# Editing a minibinder against the KH-like domain of *Chlorobium chlorochromatii* GTPase Der

Target sequence: QNVSTSQLNKFLEQTLAQVHPATKSGRELKIKYMTQLKSAWPVFGFFCNDPLLVQSNFRKFLENKLREAYNFEGVPISLRFLHKN

Starting binder sequence: SKKYLYEIVSENKYDNPMDFAYDVIGAIAQNVEEKEIDKVIGVFSTVPDKMEEAKEKGEKANSVKVKMTKEAFELIKEAVKDSDISIELVGN

Modelled complex:
Amino acid sequence: QNVSTSQLNKFLEQTLAQVHPATKSGRELKIKYMTQLKSAWPVFGFFCNDPLLVQSNFRKFLENKLREAYNFEGVPISLRFLHKN
Amino acid sequence: SKKYLYEIVSENKYDNPMDFAYDVIGAIAQNVEEKEIDKVIGVFSTVPDKMEEAKEKGEKANSVKVKMTKEAFELIKEAVKDSDISIELVGN
């Protein structure tokens, strides 16, 4: 089941408004946008300034919000954090 | 790998340039295998960046020019072949 990229980015904007961005060594995680990638199971790509700034609790938060928003209860989903060239 | 200038065009009209960017990203991401995403990742950063600039200027957009390798172009051309999105080499 695919979710449109436009819908996902509306979800992302609303979801990020609920939290403070992670900060490490004076650098703030910035997630620019997301999309669903082609895979046998739901895989979501997040494009950000630095994937190394993504902490496990933030990853879990995003995963929980995705499951709640799009009914992925009991379905394996994967999050992949990608960064700009 | 040598890069060339290509133009990505949509048949649709967009009041918000970010909606064009999202359609482009979606058409590519949903049709390029996950293991090959790194080969097209430059488009995923460049297109949204350019459309954000267009939005800040109050401009509409249904096309964008992007430098990419021929390999990336061929992956994208196949990925968008059945969509409202097309891609072609620019100039000459």

All structures and binding outcomes here were computed, and would need experiments to confirm them.

## Trial 1: p.Ser45Asp

Ser45, in the binder's second helix, rested against target Lys84. Carrying p.Ser45Asp, the binder was predicted to outperform the starting design.

Asp45 formed salt bridges with target Lys32 and Lys84 and touched Phe47, although binder Asp49 lost its own bridge to Lys84. A short carboxylate probably suited this positively charged patch. The variant became the working design.

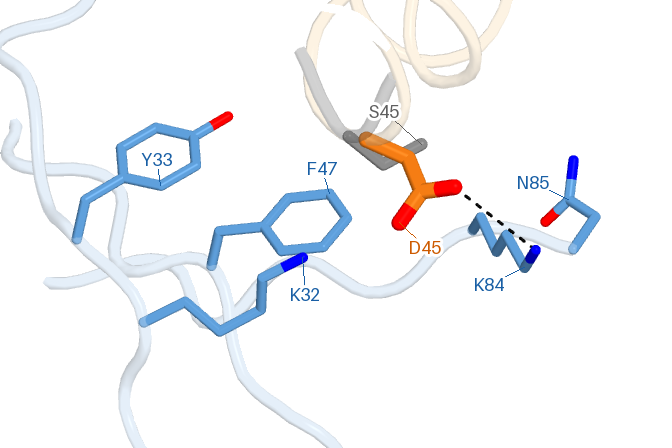
p.Ser45Asp, with the old side chain gray, the new one orange, and target residues including Lys32, Phe47 and Lys84 blue. In every panel, a dashed line is a polar contact in that particular model; the text goes by what most predictions agree on, which may be fewer bonds.

## Trial 2: p.Tyr22Met and p.Gln30Gly

In the binder's first helix, Tyr22 lay across target Thr5, Ser6 and Asn9, and Gln30 touched target Asn2. With both edits included, the binder was expected to fall far short of the working design.

Met22 kept only Thr5, Gly30 grazed the target, and binder Asp45 lost its salt bridges. A flexible chain may have covered the target helix less well than a ring, and glycine can destabilize helices.

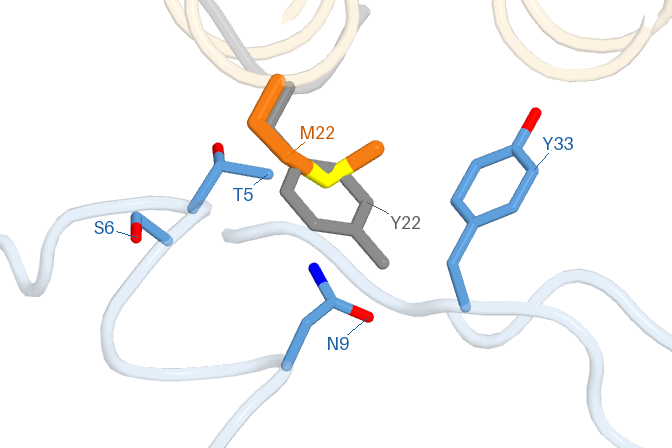
p.Tyr22Met beside target Thr5, Ser6, Asn9 and Tyr33.

## Trial 3: p.Phe44Val, p.Asp45Glu and p.Pro48Ala

In the second helix, binder Phe44 touched target Phe47 and hydrogen-bonded through its backbone to Tyr33. Asp45 bridged the target lysines, and Pro48 met Tyr33. Scored against the working design, the variant's predicted binding was judged worse.

Val44 and Ala48 still reached Tyr33, but the hydrogen bond disappeared and Glu45 formed no salt bridges. Keeping the negative charge had not preserved the pairing, perhaps because glutamate is longer.

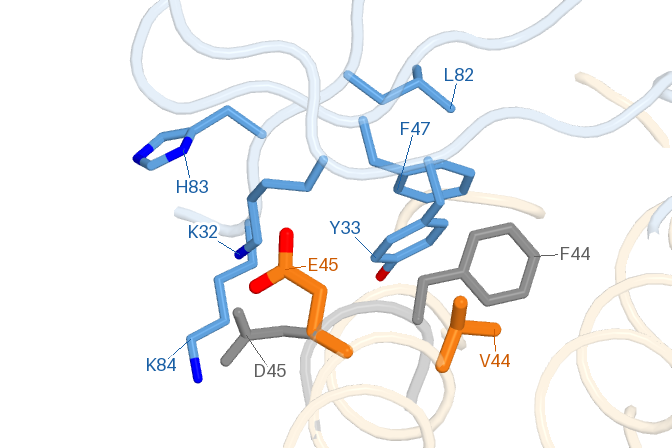
p.Asp45Glu and p.Phe44Val near target Lys32, Tyr33, Phe47 and Lys84.

## Trial 4: p.Asp19Tyr, p.Gly26Leu and p.Val32Asp

These binder residues only skimmed the target: first-helix Asp19 at Ser6, Gly26 at Thr5 and Thr35, and loop residue Val32 at Lys38. In predicted binding, the edits made the binder far inferior to the working design.

The variant could not be placed reliably, so its contacts offered no explanation. One possibility is that leucine needed more room than position 26 allowed.

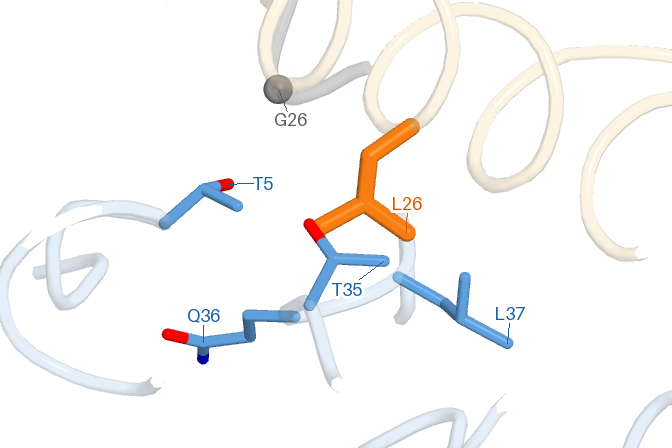
p.Gly26Leu laid onto the earlier design's pose, near target Thr5, Thr35, Gln36 and Leu37.

## Trial 5: p.Ile25Thr, p.Gly26Ser and p.Asp45Val

Binder Ile25, next to Gly26 in the first helix, sat against target Tyr33 and Thr35, while Asp45 paired with the target lysines. The edited complex was predicted to be much looser than with the working design.

Ser26 gained a hydrogen bond to target Thr5, but Thr25 lost Thr35, as did binder Ala29, and Val45 could not form salt bridges. The new bond apparently did not repay those losses.

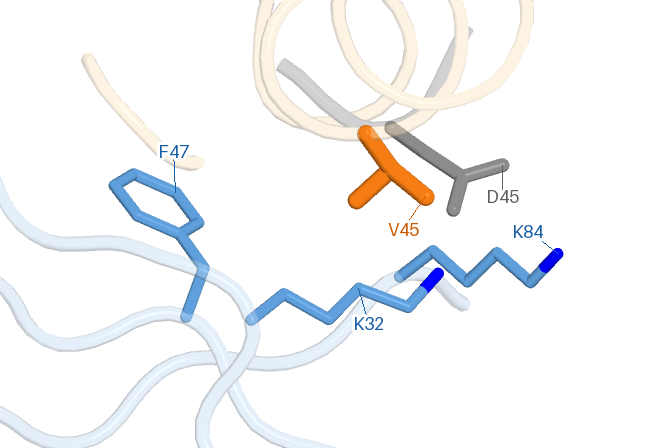
p.Asp45Val among target Lys32, Phe47 and Lys84.

## Trial 6: p.Ile41Leu and p.Phe44Trp

Second-helix Ile41 touched target Phe47 and Leu82, and binder Phe44 engaged Phe47 and Tyr33. The binder carrying these edits was predicted to underperform the working design by a wide margin.

Leu41 only brushed Tyr33, and Trp44 found no lasting contact. Binder Asp19 gained a salt bridge to target Lys10, but other contacts fell away. Both edits kept hydrophobic character, which suggests that this patch was sensitive to shape.

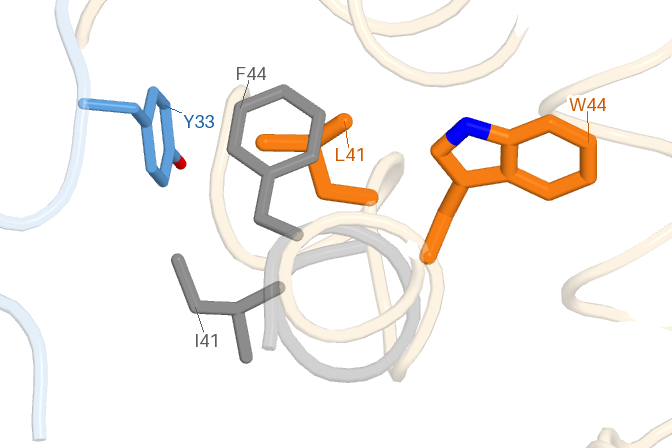
p.Ile41Leu and p.Phe44Trp near target Tyr33, with the old binder laid onto the new pose.

## Trial 7: p.Tyr22His, p.Phe44Ala and p.Asp45Leu

Binder Tyr22 covered the target helix, Phe44 met target Phe47, and Asp45 held target Lys32 and Lys84. With these edits included, the binder was expected to trail the working design badly.

His22 lost target Ser6, Ala44 hardly reached Phe47, and Leu45 made contact without salt bridges. Smaller side chains at 22 and 44 and the missing charge could each have contributed.

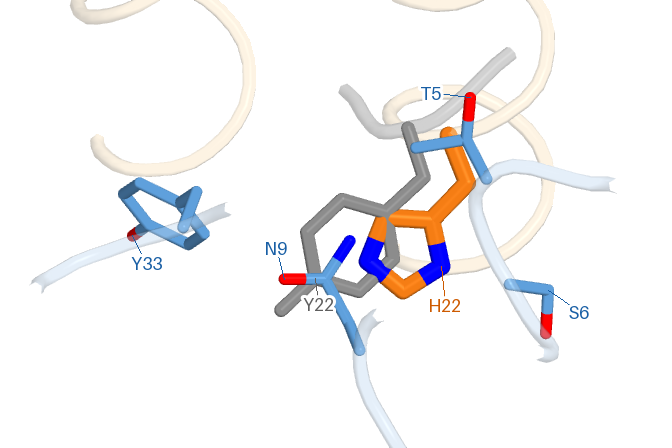
p.Tyr22His beside target Thr5, Ser6, Asn9 and Tyr33.

## Trial 8: p.Tyr22Leu, p.Ile25Met and p.Gln30Thr

Along the binder's first helix, Tyr22 touched target Thr5, Ser6 and Asn9, Ile25 touched Tyr33 and Thr35, and Gln30 touched Asn2. Against the working design, the variant's computed binding was judged far worse.

Leu22 retained only Thr5, Met25 retained only Tyr33, and Thr30 lost Asn2. Salt bridges to target Lys32 also went. These losses probably outweighed the hydrogen bonds gained elsewhere.

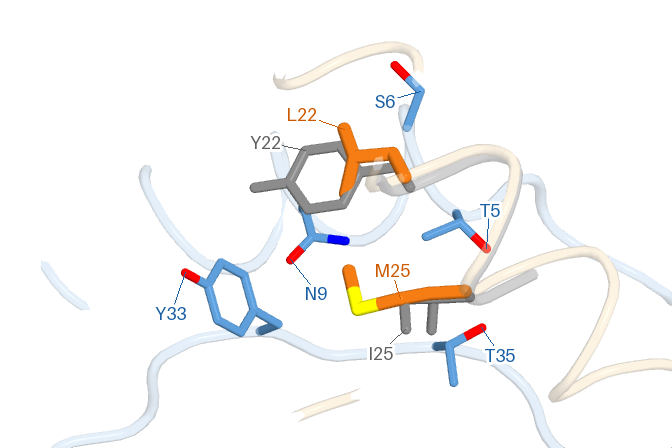
p.Tyr22Leu and p.Ile25Met facing target Thr5, Ser6, Asn9, Tyr33 and Thr35.

## Trial 9: p.Gln30Arg, p.Ile37Thr and p.Phe44Met

Binder Gln30 met target Asn2, second-helix Ile37 met target Leu37, and Phe44 engaged target Tyr33 and Phe47. In modelled binding, the edits left the binder inferior to the working design.

Arg30 and Met44 preserved their predecessors' contacts. However, Thr37 disengaged and binder Ile41 lost target Leu82, so reduced hydrophobic packing was a plausible cause.

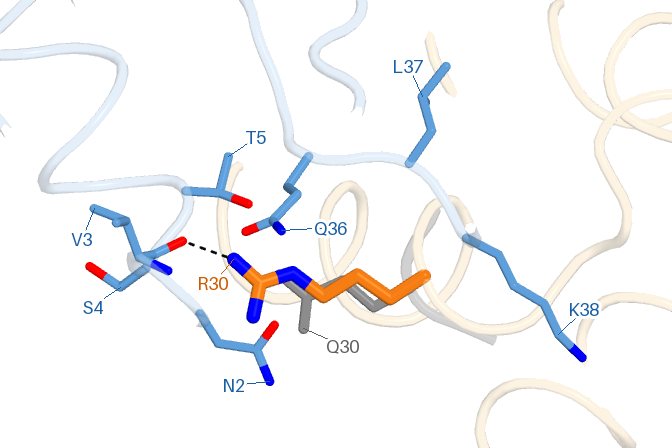
p.Gln30Arg near target Asn2, Val3, Gln36 and Lys38.

## Trial 10: p.Tyr22Ile

This edit changed only binder Tyr22, which lay over target Thr5, Ser6 and Asn9. The complex bearing p.Tyr22Ile was predicted to be far looser than with the working design.

Ile22 kept those partners and added target Tyr33, and hydrogen bonds appeared elsewhere, so the contacts did not explain the result. A broad aromatic face may have fitted better than a branched aliphatic group.

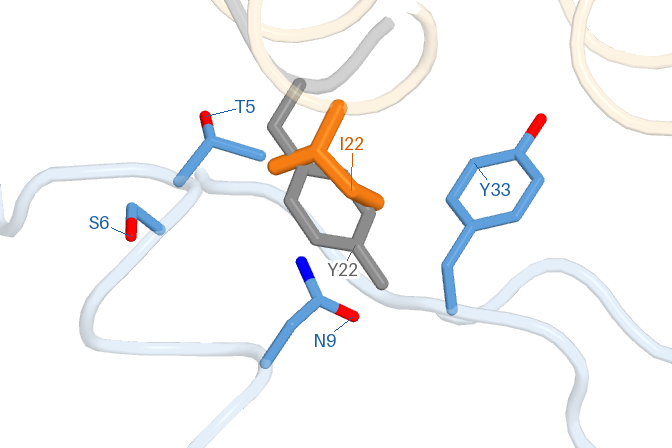
p.Tyr22Ile beside target Thr5, Ser6, Asn9 and Tyr33.

## Trial 11: p.Tyr22Trp and p.Asp45Trp

Binder Tyr22 rested on the target helix, and Asp45 bridged target Lys32 and Lys84. Carrying both tryptophans, the binder was predicted to outperform the working design.

Trp22 kept the helix contacts and reached target Tyr33. Trp45 traded salt bridges for packing against target Lys32, Phe47, Cys48, His83 and Lys84, while binder Glu52 paired with Lys32. The large rings probably buried more surface, though their contributions could not be separated. Both edits were carried forward.

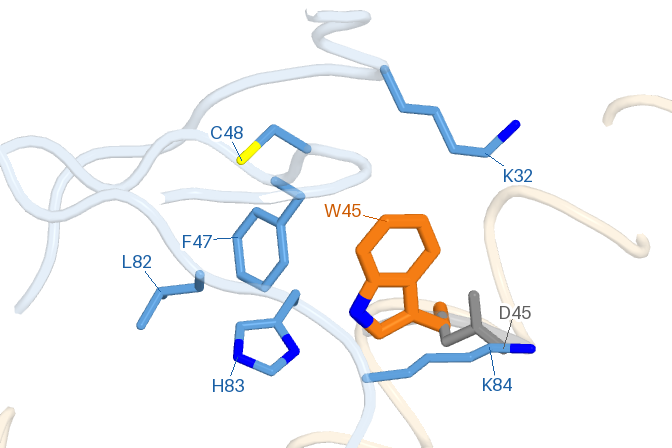
p.Asp45Trp among target Lys32, Phe47, Cys48, His83 and Lys84.

## Trial 12: p.Pro48Phe

Pro48, in the binder's second helix, leaned against target Tyr33. With p.Pro48Phe included, the binder was expected to underperform the new working design severely.

The pose shifted, Phe48 had no stable partner, and binder Ala29 lost its backbone hydrogen bond with target Lys38. The ring may have lacked room with bulky Trp45 one helical turn away.

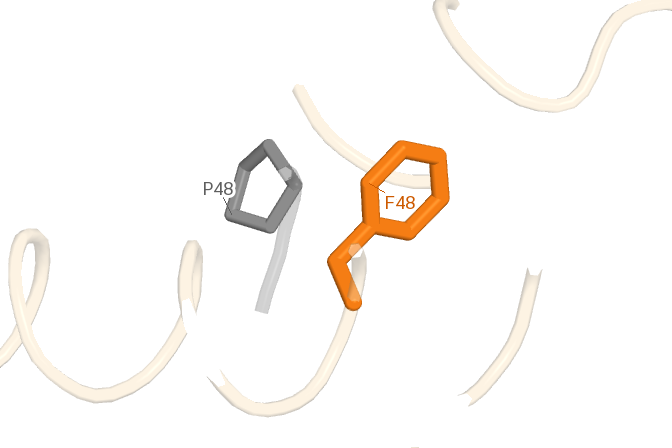
p.Pro48Phe with the old binder laid onto the new pose and no target residue close enough to draw.

## Trial 13: p.Glu34Tyr, p.Trp45Leu and p.Pro48Tyr

Second-helix Glu34 touched target Leu37 and Val43, shared a backbone hydrogen bond with Lys38, and formed a salt bridge with Arg80. Binder Trp45 covered the patch around target Phe47, and Pro48 met Tyr33. The variant's predicted binding was judged far worse than the working design's.

Tyr34 hydrogen-bonded to Arg80 without the salt bridge, Leu45 touched only target Tyr33 and Lys84, and Tyr48 reached Lys32 and Tyr33. Binder Ile37 lost target Leu37, and Phe44 lost its hydrogen bond. These scattered losses may have added up.

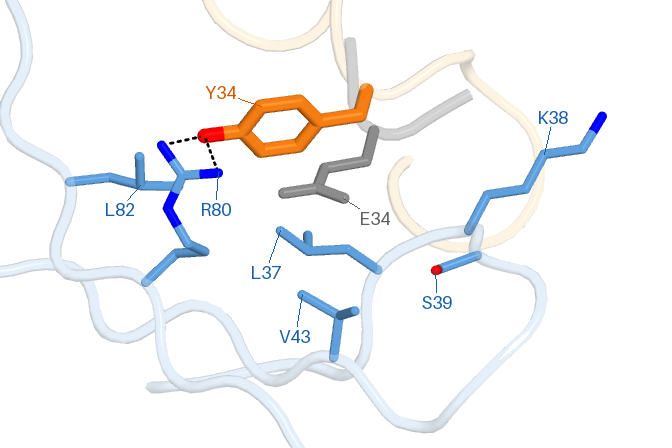
p.Glu34Tyr near target Leu37, Lys38, Val43 and Arg80.

## Trial 14: p.Trp22Asn

Binder Trp22 spanned target Thr5, Ser6, Asn9 and Tyr33. In computed binding, p.Trp22Asn made the binder greatly inferior to the working design.

Asn22 reached only Thr5 and Ser6. A small polar side chain presumably could not replace a ring that linked the target's helix and strand.

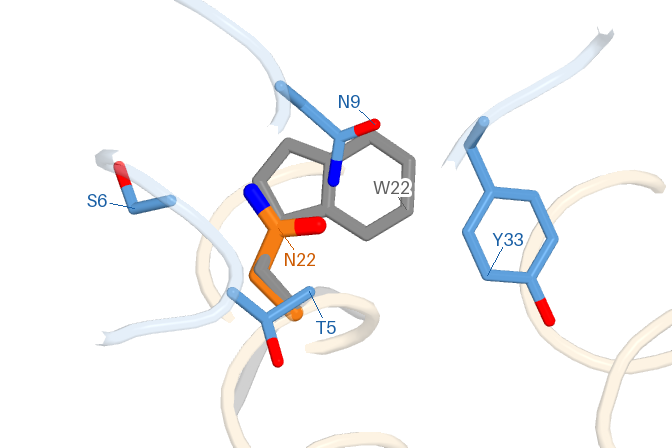
p.Trp22Asn beside target Thr5, Ser6, Asn9 and Tyr33.

## Trial 15: p.Glu34Leu, p.Trp45Asp and p.Pro48Phe

Binder Glu34 paired with target Arg80, Trp45 spread over the patch around target Phe47, and Pro48 touched target Tyr33. The complex bearing these edits was predicted to be tighter than with the working design.

Leu34 kept target Leu37, Asp45 hydrogen-bonded to Tyr33 through its backbone and side chain, and Phe48 lay against target Lys32 and Tyr33. Binder Ile41 added target His83 and Lys84, although the salt bridges to Arg80 were lost.

Phe48 had fared badly beside Trp45, so the smaller aspartate may have made room for it. No single edit could take the credit, and all three entered the working design.

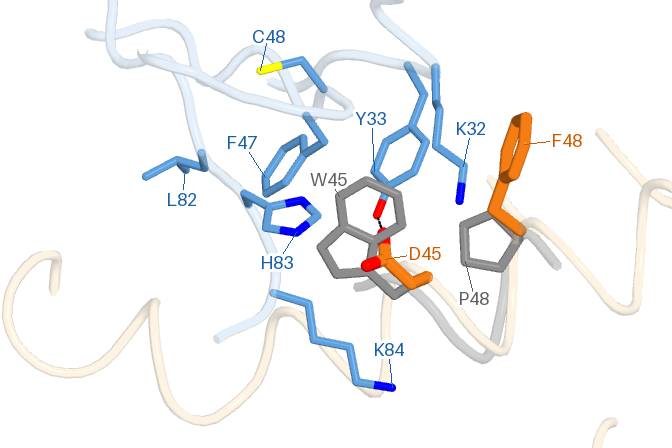
p.Trp45Asp and p.Pro48Phe near target Lys32, Tyr33, Phe47 and Lys84.

## Trial 16: p.Trp22Asn, p.Asn31Asp and p.Gly42Asp

Binder Trp22 spanned the target helix and Tyr33. First-helix Asn31 and second-helix Gly42 grazed target Lys38 and Lys84, respectively. Carrying these edits, the binder was predicted to underperform the working design.

Asn22 hydrogen-bonded to target Asn9 but lost Tyr33. Asp31 stayed peripheral, and Asp42 bonded to the backbone of target Asn85. The added polar contacts apparently did not compensate for the missing ring.

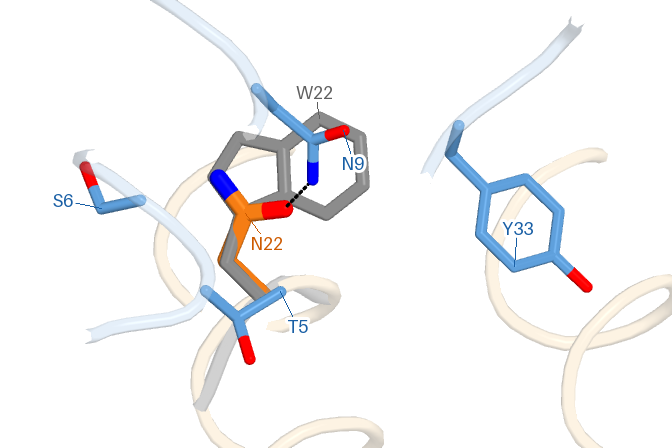
p.Trp22Asn facing target Thr5, Ser6, Asn9 and Tyr33.

## Trial 17: p.Asp45Val

Binder Asp45 hydrogen-bonded to target Tyr33. With p.Asp45Val included, the binder was expected to bind less well than the working design.

Val45 touched only target Lys84, while binder Ile41 lost target His83 and Phe44 lost Tyr33. Valine cannot hydrogen-bond through its side chain, and aspartate's bonds had probably helped seat the neighbouring residues.

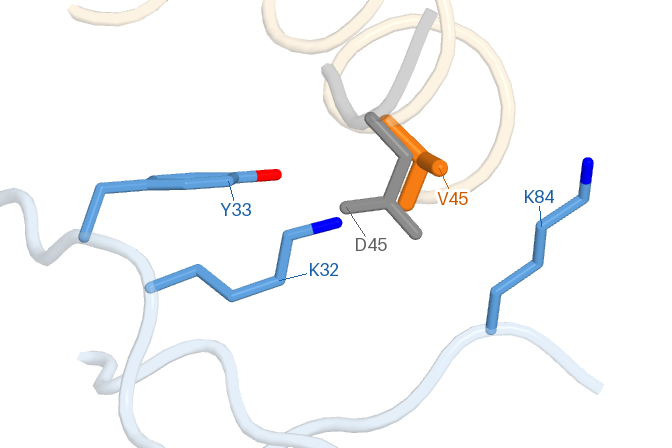
p.Asp45Val among target Lys32, Tyr33 and Lys84.

## Trial 18: p.Val32Ile

Val32, in the loop between the binder's interface helices, made only glancing contact with target Lys38. Scored against the working design, the variant's predicted binding was judged about equivalent.

Ile32 remained just as peripheral, which may explain the tolerance, although some packing was lost elsewhere. The edit was not kept.

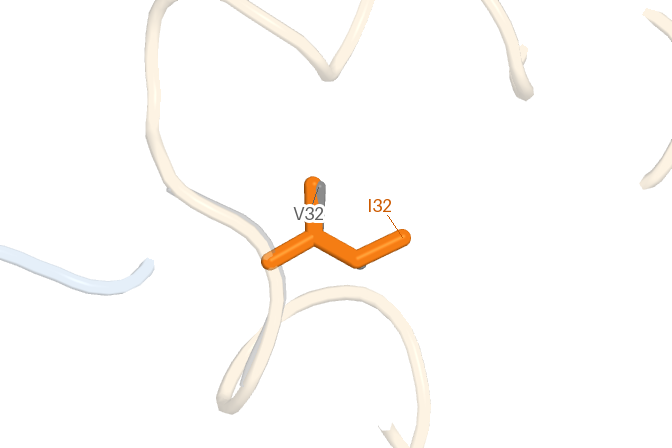
p.Val32Ile, with no target residue close enough to draw.

## The final design and what this target wants

The best design came from trial 15. Relative to the start it carried p.Tyr22Trp, p.Glu34Leu, p.Ser45Asp and p.Pro48Phe, and it was predicted to bind far better, with a confidently modelled interface.

Final binder sequence: SKKYLYEIVSENKYDNPMDFAWDVIGAIAQNVELKEIDKVIGVFDTVFDKMEEAKEKGEKANSVKVKMTKEAFELIKEAVKDSDISIELVGN

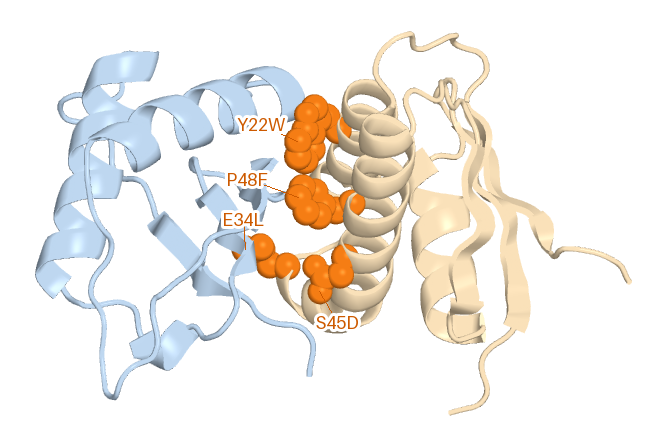
The whole final complex, with the target pale blue, the binder pale orange, and side chains that differ from the start as orange spheres.

On the binder's first helix, the predictions favored a large aromatic residue at position 22, covering target Thr5, Ser6 and Asn9. Isoleucine and asparagine were each very costly there as single edits. Binder Ile25 and Ala29 supplied compact nonpolar surfaces against target Thr35, while the Ala29 backbone and the acidic loop residue Glu33 held target Lys38.

On the second helix, they favored a fitted hydrophobic face: Leu34 and Ile37 against target Leu37, and Ile41 and Phe44 around target Phe47. Aspartate at 45 beat both serine and valine in single edits, and binder Asp49 paired with target Lys32. Phenylalanine at 48 was favored only in the company of Leu34 and Asp45, so neighbouring positions are best evaluated together.

The predictions argued against removing the large ring at 22 or placing Phe48 beside Trp45. Variants that altered Ile25, Gly26, Ile37, Ile41 or Phe44 also lost ground, although those edits always came in combinations and their individual costs remained uncertain.